# Mutating a nanobody against a DUF7041 domain-containing protein

The target was a DUF7041 domain-containing protein from Pleocyemata: METPASYSTPFTLGRALSAAVTQVQLPPFSTIDTPTWFRQAEAQFRLKRVTNATTRADHVLSAIPDEIFPRISEWLECKGDDAIEYADLKAYLLQRFTPLPVA

The starting nanobody, numbered sequentially along its chain: QVQLQESGGGLVQAGGSLRLSCAKSGRTLRVFIMGWFRQAPGKEREFVAAILLFSGSTNYADSVKGRFTILRDKGMNTAYLQMNSLEPEDTAVYYCAAKRGYRADYDNMDFWGQGTQVTVSS

The two are predicted to dock like this:
């Protein structure tokens, strides 16, 4: 994990800043049509000029609902303290989430 | 099997500073959010600050913005709350909390410390 102190800023996550600046807002991560969700996310990244791979990964992780998060937590734990790169996270999520059968 | 141990509470005069620490025991079960809550007598527990341990992003309650700073160590085992410009209204029991999710929804923290008293005298 690198120590990018400047990336500890409030631009990256969850809570909107008091001035609704050009912060990325993603819909909750979808396991139903994951490829389309990523197309939407990447359009937001382009619109807001988010290019950093670690920052993109953080936005994706923050969009994962708590009820889905346990399904990926083992993969995240295997990364230890290493930074999560967007390309790796995207590939994992696309592979992991095939549309589920209707119960 | 996550246990949280707070330290650094105590008595301080108004205008003073304190630094709280919260150590997570064990490295076999990772958490992704650590935060601080507080409860004053006769009030509901309220959110103070949180940090996403992976990214380092922080969130603060409006009442503490600019005065309190939450920090983490690089090992993701310890979170700190630096409290500056303390006011008598900051008097409360401060609880450390942690979450295994990454979503910044602080109503569902998974693990809680026992709390540490902070008293700010006028």

All structures and binding effects here were computed rather than measured, and may be mistaken.

## Round 1: p.Tyr102Trp

In the starting design, our first reference, CDR3's Tyr102 hydrogen-bonded to target Asp58 and packed against Asp58, Leu61, Ser62 and Phe69. With tryptophan, predicted affinity decreased. No reliable binding pose emerged, perhaps because the larger ring did not fit.

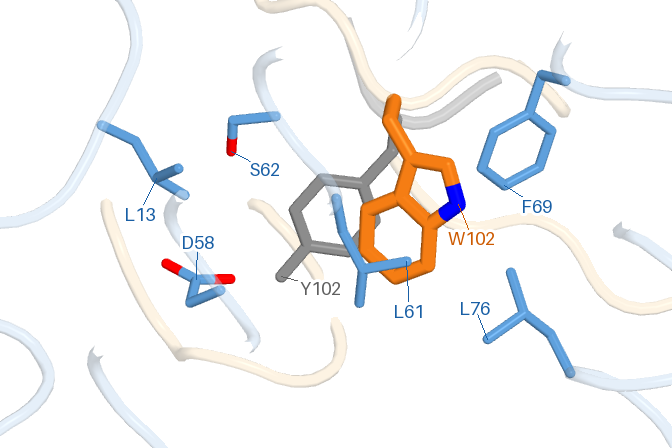
p.Tyr102Trp overlaid on the reference pose, with the old side chain gray, the new one orange and target residues, including Asp58, Leu61 and Phe69, blue. Each close-up shows one of several predicted models, with close polar atoms joined by dashes; the text counts only contacts that most of the models share.

## Round 2: p.Arg30Leu

Arg30, in CDR1, rested against target Glu77. Leucine was predicted to be deleterious. The nanobody could not be placed with confidence; losing a positive charge beside an acidic residue may explain why.

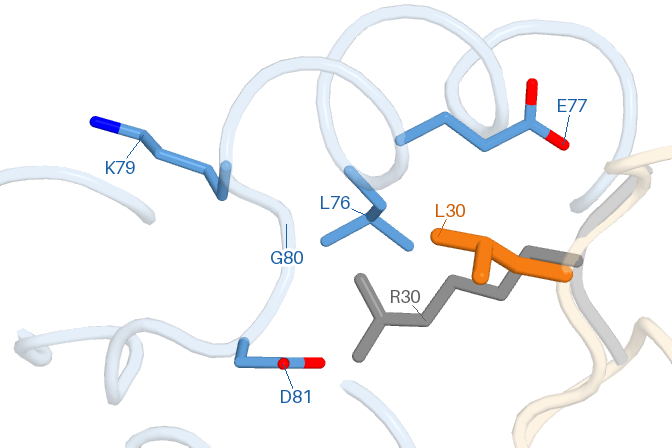
p.Arg30Leu near target Glu77 and Asp81.

## Round 3: p.Tyr102Asp

Aspartate replaced the tyrosine that lay against target Asp58, Leu61, Ser62 and Phe69. The modelled interface deteriorated, leaving the pose uncertain. Aspartate probably gave up ring packing while bringing a negative charge close to Asp58.

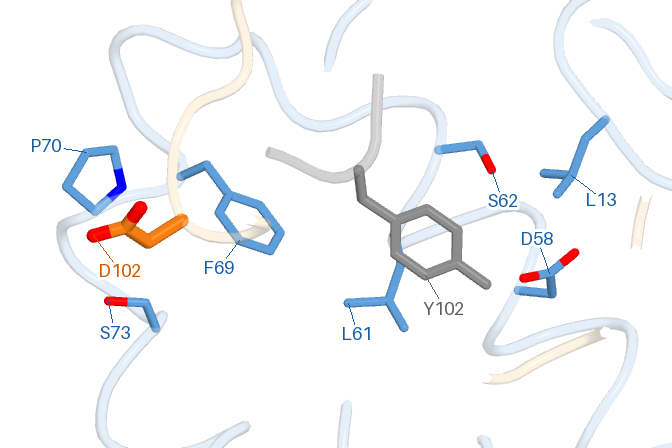
p.Tyr102Asp overlaid on the reference pose, by target Asp58, Leu61 and Phe69.

## Round 4: p.Phe32Asn

CDR1's Phe32 packed against target Phe69 and Leu76. Predicted affinity fell with asparagine, and no dependable pose was found. A short polar side chain presumably could not cover these hydrophobic residues.

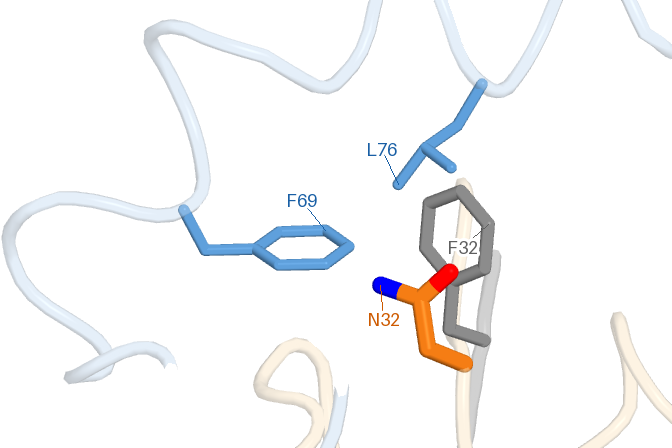
p.Phe32Asn beside target Phe69 and Leu76.

## Round 5: p.Phe54Arg

Phe54, in CDR2, leaned on Ile84 in a target loop. With arginine, the modelled interface improved, and this design became the reference.

Arg54 kept the Ile84 contact and hydrogen-bonded to the backbone of target Leu76, Gly80 and Asp82. The pose shifted: binder Arg30 gained a salt bridge to target Asp81, while Tyr102 lost its hydrogen bond to Asp58. Arginine likely helped because its stem can pack while its tip donates hydrogen bonds, which phenylalanine cannot offer.

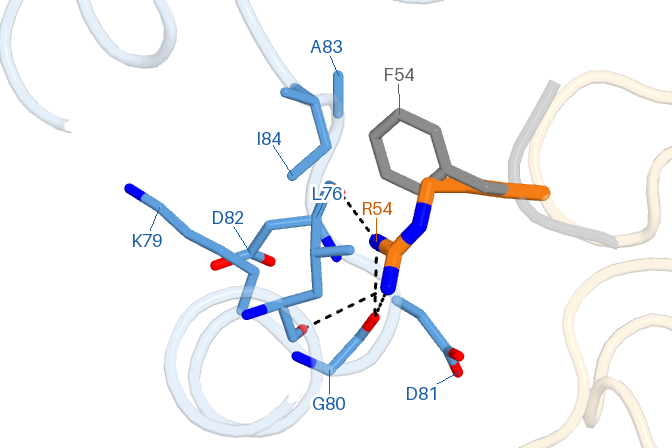
p.Phe54Arg among target Leu76, Gly80, Asp82 and Ile84.

## Round 6: p.Arg100Ser

CDR3's Arg100 formed a salt bridge with target Glu77. Serine was predicted to be roughly neutral, so the reference kept arginine.

Ser100 only grazed target Phe69. In a shifted pose, binder Arg30 bonded to the Gly80 backbone and Arg54 packed against Asp82 and Ala83, while Phe32 left Leu76. The salt bridge was apparently dispensable, or offset by these gains.

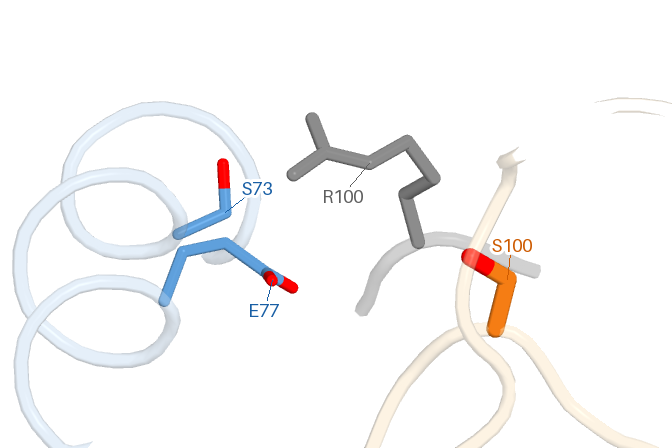
p.Arg100Ser near target Ser73 and Glu77.

## Round 7: p.Arg103Val

Arg103, in CDR3, lightly brushed target Ser62, Ile64, Pro65 and Asp66. Valine lowered predicted affinity and gave no trustworthy pose. Such faint contacts hardly explain the loss, though attraction to Asp66 may have mattered.

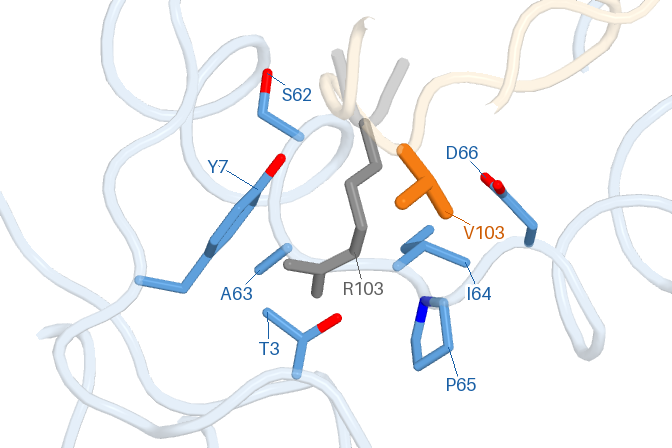
p.Arg103Val overlaid on the reference pose, by target Ser62, Ile64, Pro65 and Asp66.

## Round 8: p.Arg100Tyr + p.Tyr102Phe

Binder Arg100 paired with target Glu77, and Tyr102 packed against Leu61 and Phe69. Changing both was predicted to be strongly deleterious, and the pose was unresolved. Since position 100 had tolerated serine, tyrosine's bulk there or the missing hydroxyl at 102 seemed likelier causes than lost charge, but neither was tested alone.

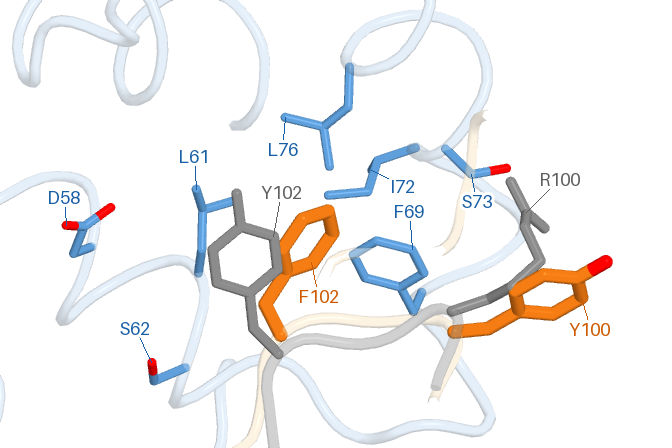
p.Arg100Tyr + p.Tyr102Phe overlaid on the reference pose, near target Leu61, Phe69 and Ser73.

## Round 9: p.Gly101Ser

CDR3's Gly101 made only glancing contact with target Phe69. Predicted affinity increased with serine, which was carried forward.

Ser101 hydrogen-bonded to target Asp66 and packed against Phe69, and binder Arg103 settled against Ile64. The small side chain seemed to fill unused space while giving the aspartate a partner.

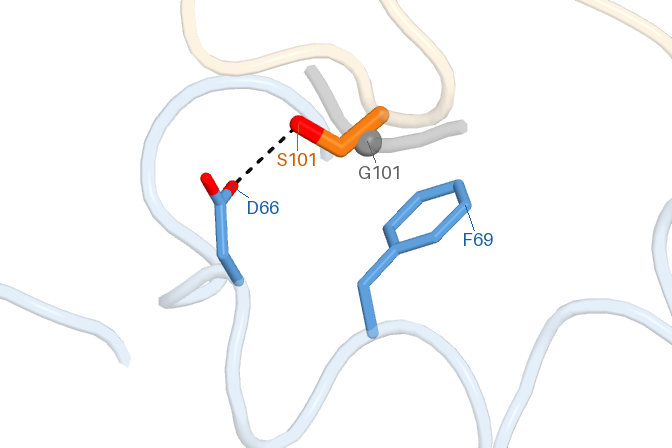
p.Gly101Ser beside target Asp66 and Phe69.

## Round 10: p.Phe32Arg

Binder Phe32 still lay against target Phe69 and Leu76. Arginine was predicted to be beneficial and joined the reference.

Arg32 kept the Phe69 packing and added salt bridges to target Glu77 and Asp81. As the pose shifted, binder Arg54 traded its backbone bonds to Leu76 and Gly80 for one to Thr54, a salt bridge to Asp58 and packing against Leu61. Binder Leu52 lost its packing against Asp58. Unlike asparagine, arginine was probably long enough to cover Phe69, and its charge suited the acids beyond.

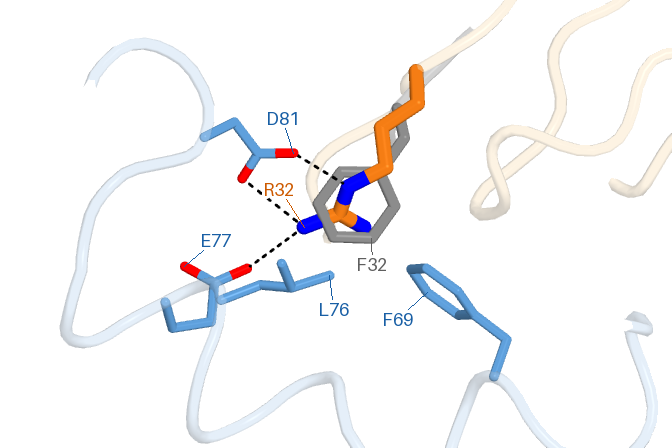
p.Phe32Arg with target Phe69, Leu76, Glu77 and Asp81.

## Round 11: p.Arg30Lys + p.Arg32Phe

Both binder arginines formed salt bridges with target Glu77 and Asp81; Arg30 also packed against Asp81, and Arg32 against Phe69. The modelled interface deteriorated, and the reference stood.

Lys30 bridged only to Asp81, and Phe32 returned to Phe69 and Leu76. The pose moved, with binder Leu52 meeting target Phe11 and Asp58. Arg54 regained the Leu76 backbone but lost Thr54, Asp58 and Leu61. This largely reversed round 10, suggesting a role for position 32, although lysine's share was not isolated.

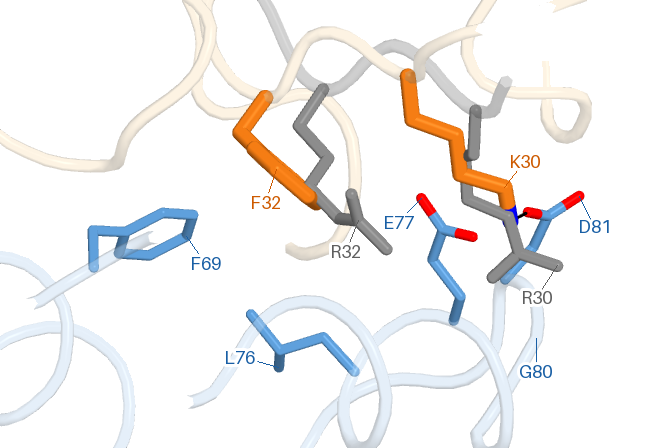
p.Arg30Lys + p.Arg32Phe near target Phe69, Leu76, Glu77 and Asp81.

## Round 12: p.Tyr102Trp

Binder Tyr102 now packed against target Leu61 and Phe69, hydrogen-bonded to Asp81, and bonded to Ser62 through its backbone. In this setting, tryptophan sharply decreased predicted affinity.

Trp102 kept the packing and the Ser62 bond, but merely pressed against Asp81. The nanobody shifted, costing Arg32 its Phe69 and Glu77 contacts and Arg54 its bond to target Thr54. New contacts elsewhere, including a salt bridge from Arg30 to target Asp82, evidently did not compensate. The bigger ring probably displaced its neighbours.

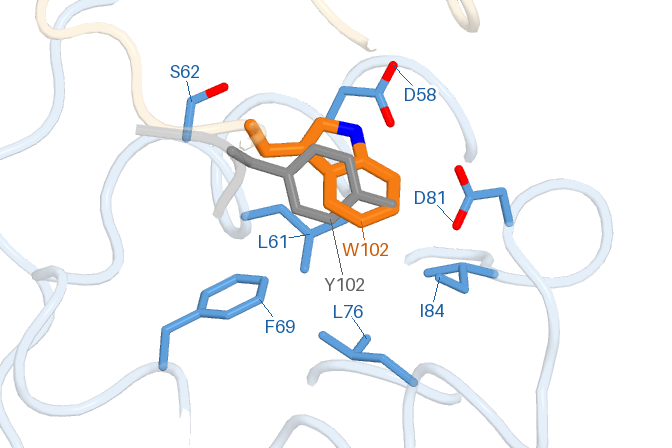
p.Tyr102Trp among target Leu61, Ser62, Phe69 and Asp81.

## Round 13: p.Arg54Lys

Binder Arg54 bonded to the backbone of target Thr54, Asp81 and Ile84, paired with Asp58 and packed against Leu61. With lysine, the modelled interface deteriorated badly, and no convincing pose remained. Charge alone seemed insufficient: lysine lacks the broad, flat guanidinium group that lets arginine span scattered acceptors.

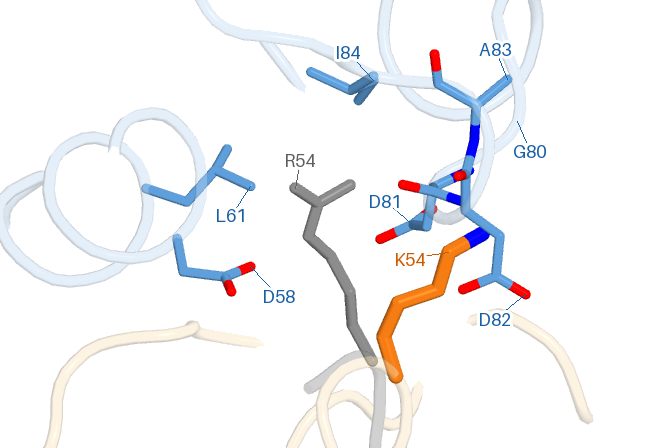
p.Arg54Lys overlaid on the reference pose, by target Asp58, Leu61, Asp81 and Ile84.

## Round 14: p.Arg32Phe + p.Arg103Ser

Binder Arg32 engaged target Phe69, Glu77 and Asp81, while Arg103 skimmed Pro28 and the stretch from Ser62 to Asp66. Predicted affinity dropped steeply.

The nanobody adopted a different pose, with Phe32 against target Asp58, Leu61 and Ser62, and Ser103 just reaching Thr22. Removing both positive charges may have unmoored it from this acidic surface, though the mutations' effects could not be separated.

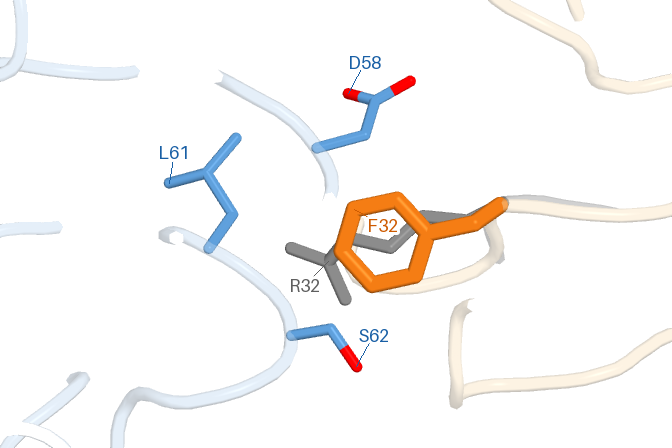
p.Arg32Phe with the old binder overlaid on the new pose, by target Asp58, Leu61 and Ser62.

## Round 15: p.Tyr102Arg

Arginine replaced the tyrosine that contacted target Leu61, Ser62, Phe69 and Asp81. The mutation was predicted to be highly deleterious and yielded no credible pose. Despite the nearby acids, this spot appeared to need a ring of tyrosine's size and shape.

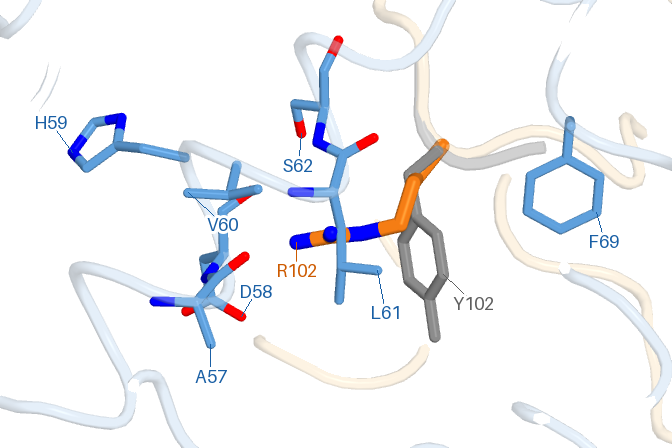
p.Tyr102Arg overlaid on the reference pose, near target Asp58, Leu61, Ser62 and Phe69.

## Round 16: p.Arg54Tyr

Binder Arg54 linked target Asp58 and Leu61 with the backbone of Thr54, Asp81 and Ile84. Tyrosine caused a large decrease in predicted affinity, and the placement became unreliable. An uncharged ring with a lone hydroxyl presumably could not sustain that network.

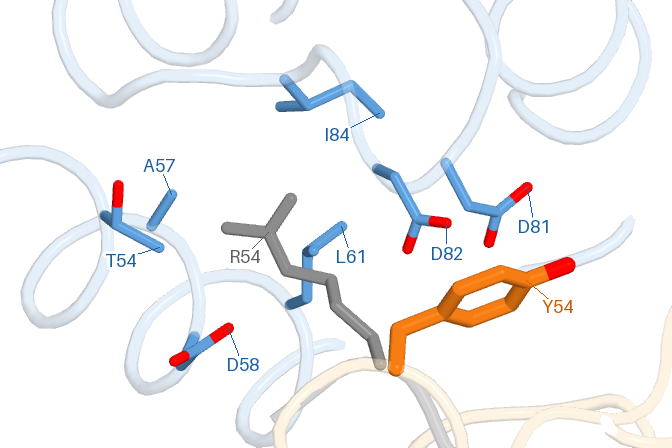
p.Arg54Tyr overlaid on the reference pose, by target Thr54, Asp58, Asp81 and Ile84.

## Round 17: p.Arg30Lys + p.Leu52Ile

Binder Arg30 formed salt bridges with target Glu77 and Asp81, while CDR2's Leu52 scarcely reached Ser62. The modelled interface improved, and both mutations entered the reference.

Lys30 only brushed Glu77 and Asp81, and Ile52 stayed marginal at Ser62. These contacts did not explain the gain, and neither mutation could be credited alone.

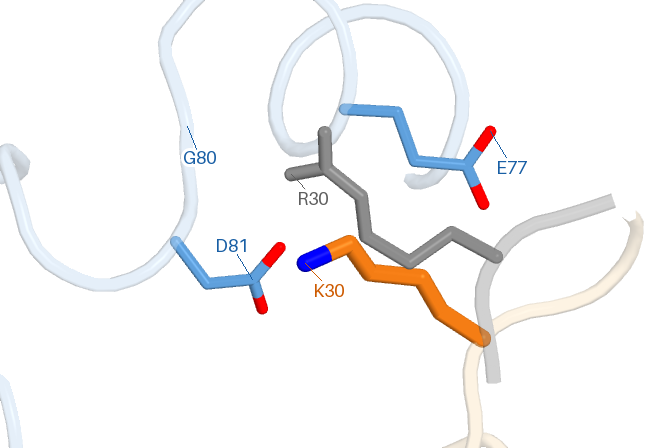
p.Arg30Lys near target Glu77, Gly80 and Asp81.

## Round 18: p.Ser55Thr

CDR2's Ser55 made slight contact with target Asp58. Threonine was predicted to be strongly deleterious and was not kept.

Thr55 touched Asp58 just as lightly, but neighbouring binder Arg54 lost its bond to the backbone of target Thr54. The added methyl group may have disturbed the loop that positioned the arginine.

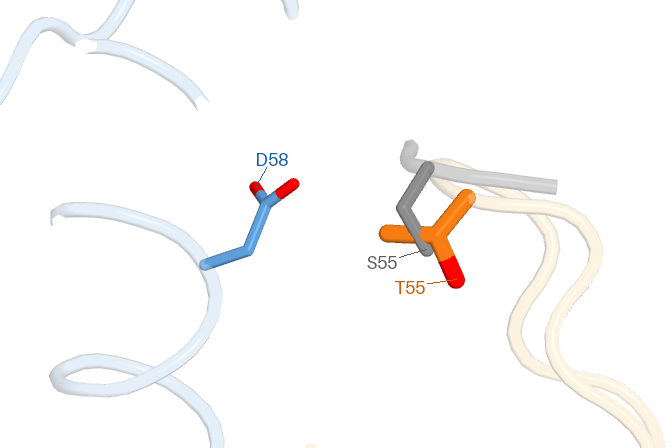
p.Ser55Thr beside target Asp58.

## The final design

The best design came from round 17 and carried p.Arg30Lys + p.Phe32Arg + p.Leu52Ile + p.Phe54Arg + p.Gly101Ser. Its interface was confidently modelled, and its predicted affinity was far above that of the start.

Its sequence: QVQLQESGGGLVQAGGSLRLSCAKSGRTLKVRIMGWFRQAPGKEREFVAAIILRSGSTNYADSVKGRFTILRDKGMNTAYLQMNSLEPEDTAVYYCAAKRSYRADYDNMDFWGQGTQVTVSS

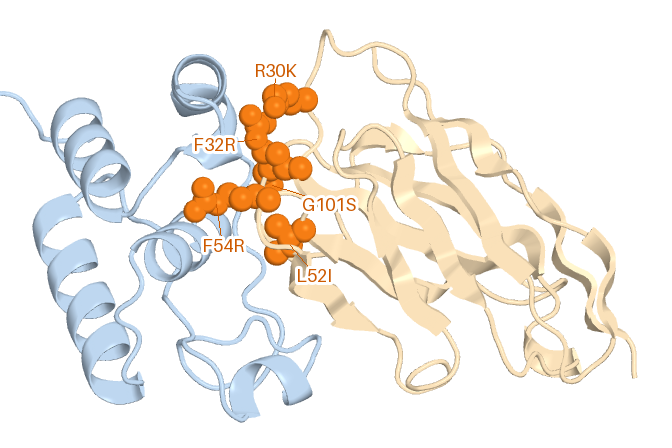
The final complex, with the target pale blue, the binder pale orange and side chains that differ from the start as orange spheres.

## What this target wants from a binder

The predictions favored side chains that combined packing with polar bonds, suiting a largely helical site where hydrophobic Leu61 and Phe69 lay among acidic residues. Binder position 32 did best with arginine, covering Phe69 and pairing with Glu77 and Asp81. Position 54 favored arginine too, reaching Asp58, Leu61 and the target backbone. Position 102 preferred tyrosine, packed against Leu61 and Phe69 and bonded to Ser62 and Asp81. Binder Lys99, Ser101 and Arg103 met target Asp66 through a salt bridge, a hydrogen bond and packing, respectively.

There was more latitude at binder position 100, which accepted serine, and at 30, which accepted lysine alongside Ile52. The predictions argued against leucine at 30, asparagine at 32, lysine or tyrosine at 54, threonine at 55, valine at 103, and tryptophan, aspartate or arginine at 102. Positive charge appeared to help only where the side chain's shape also fitted.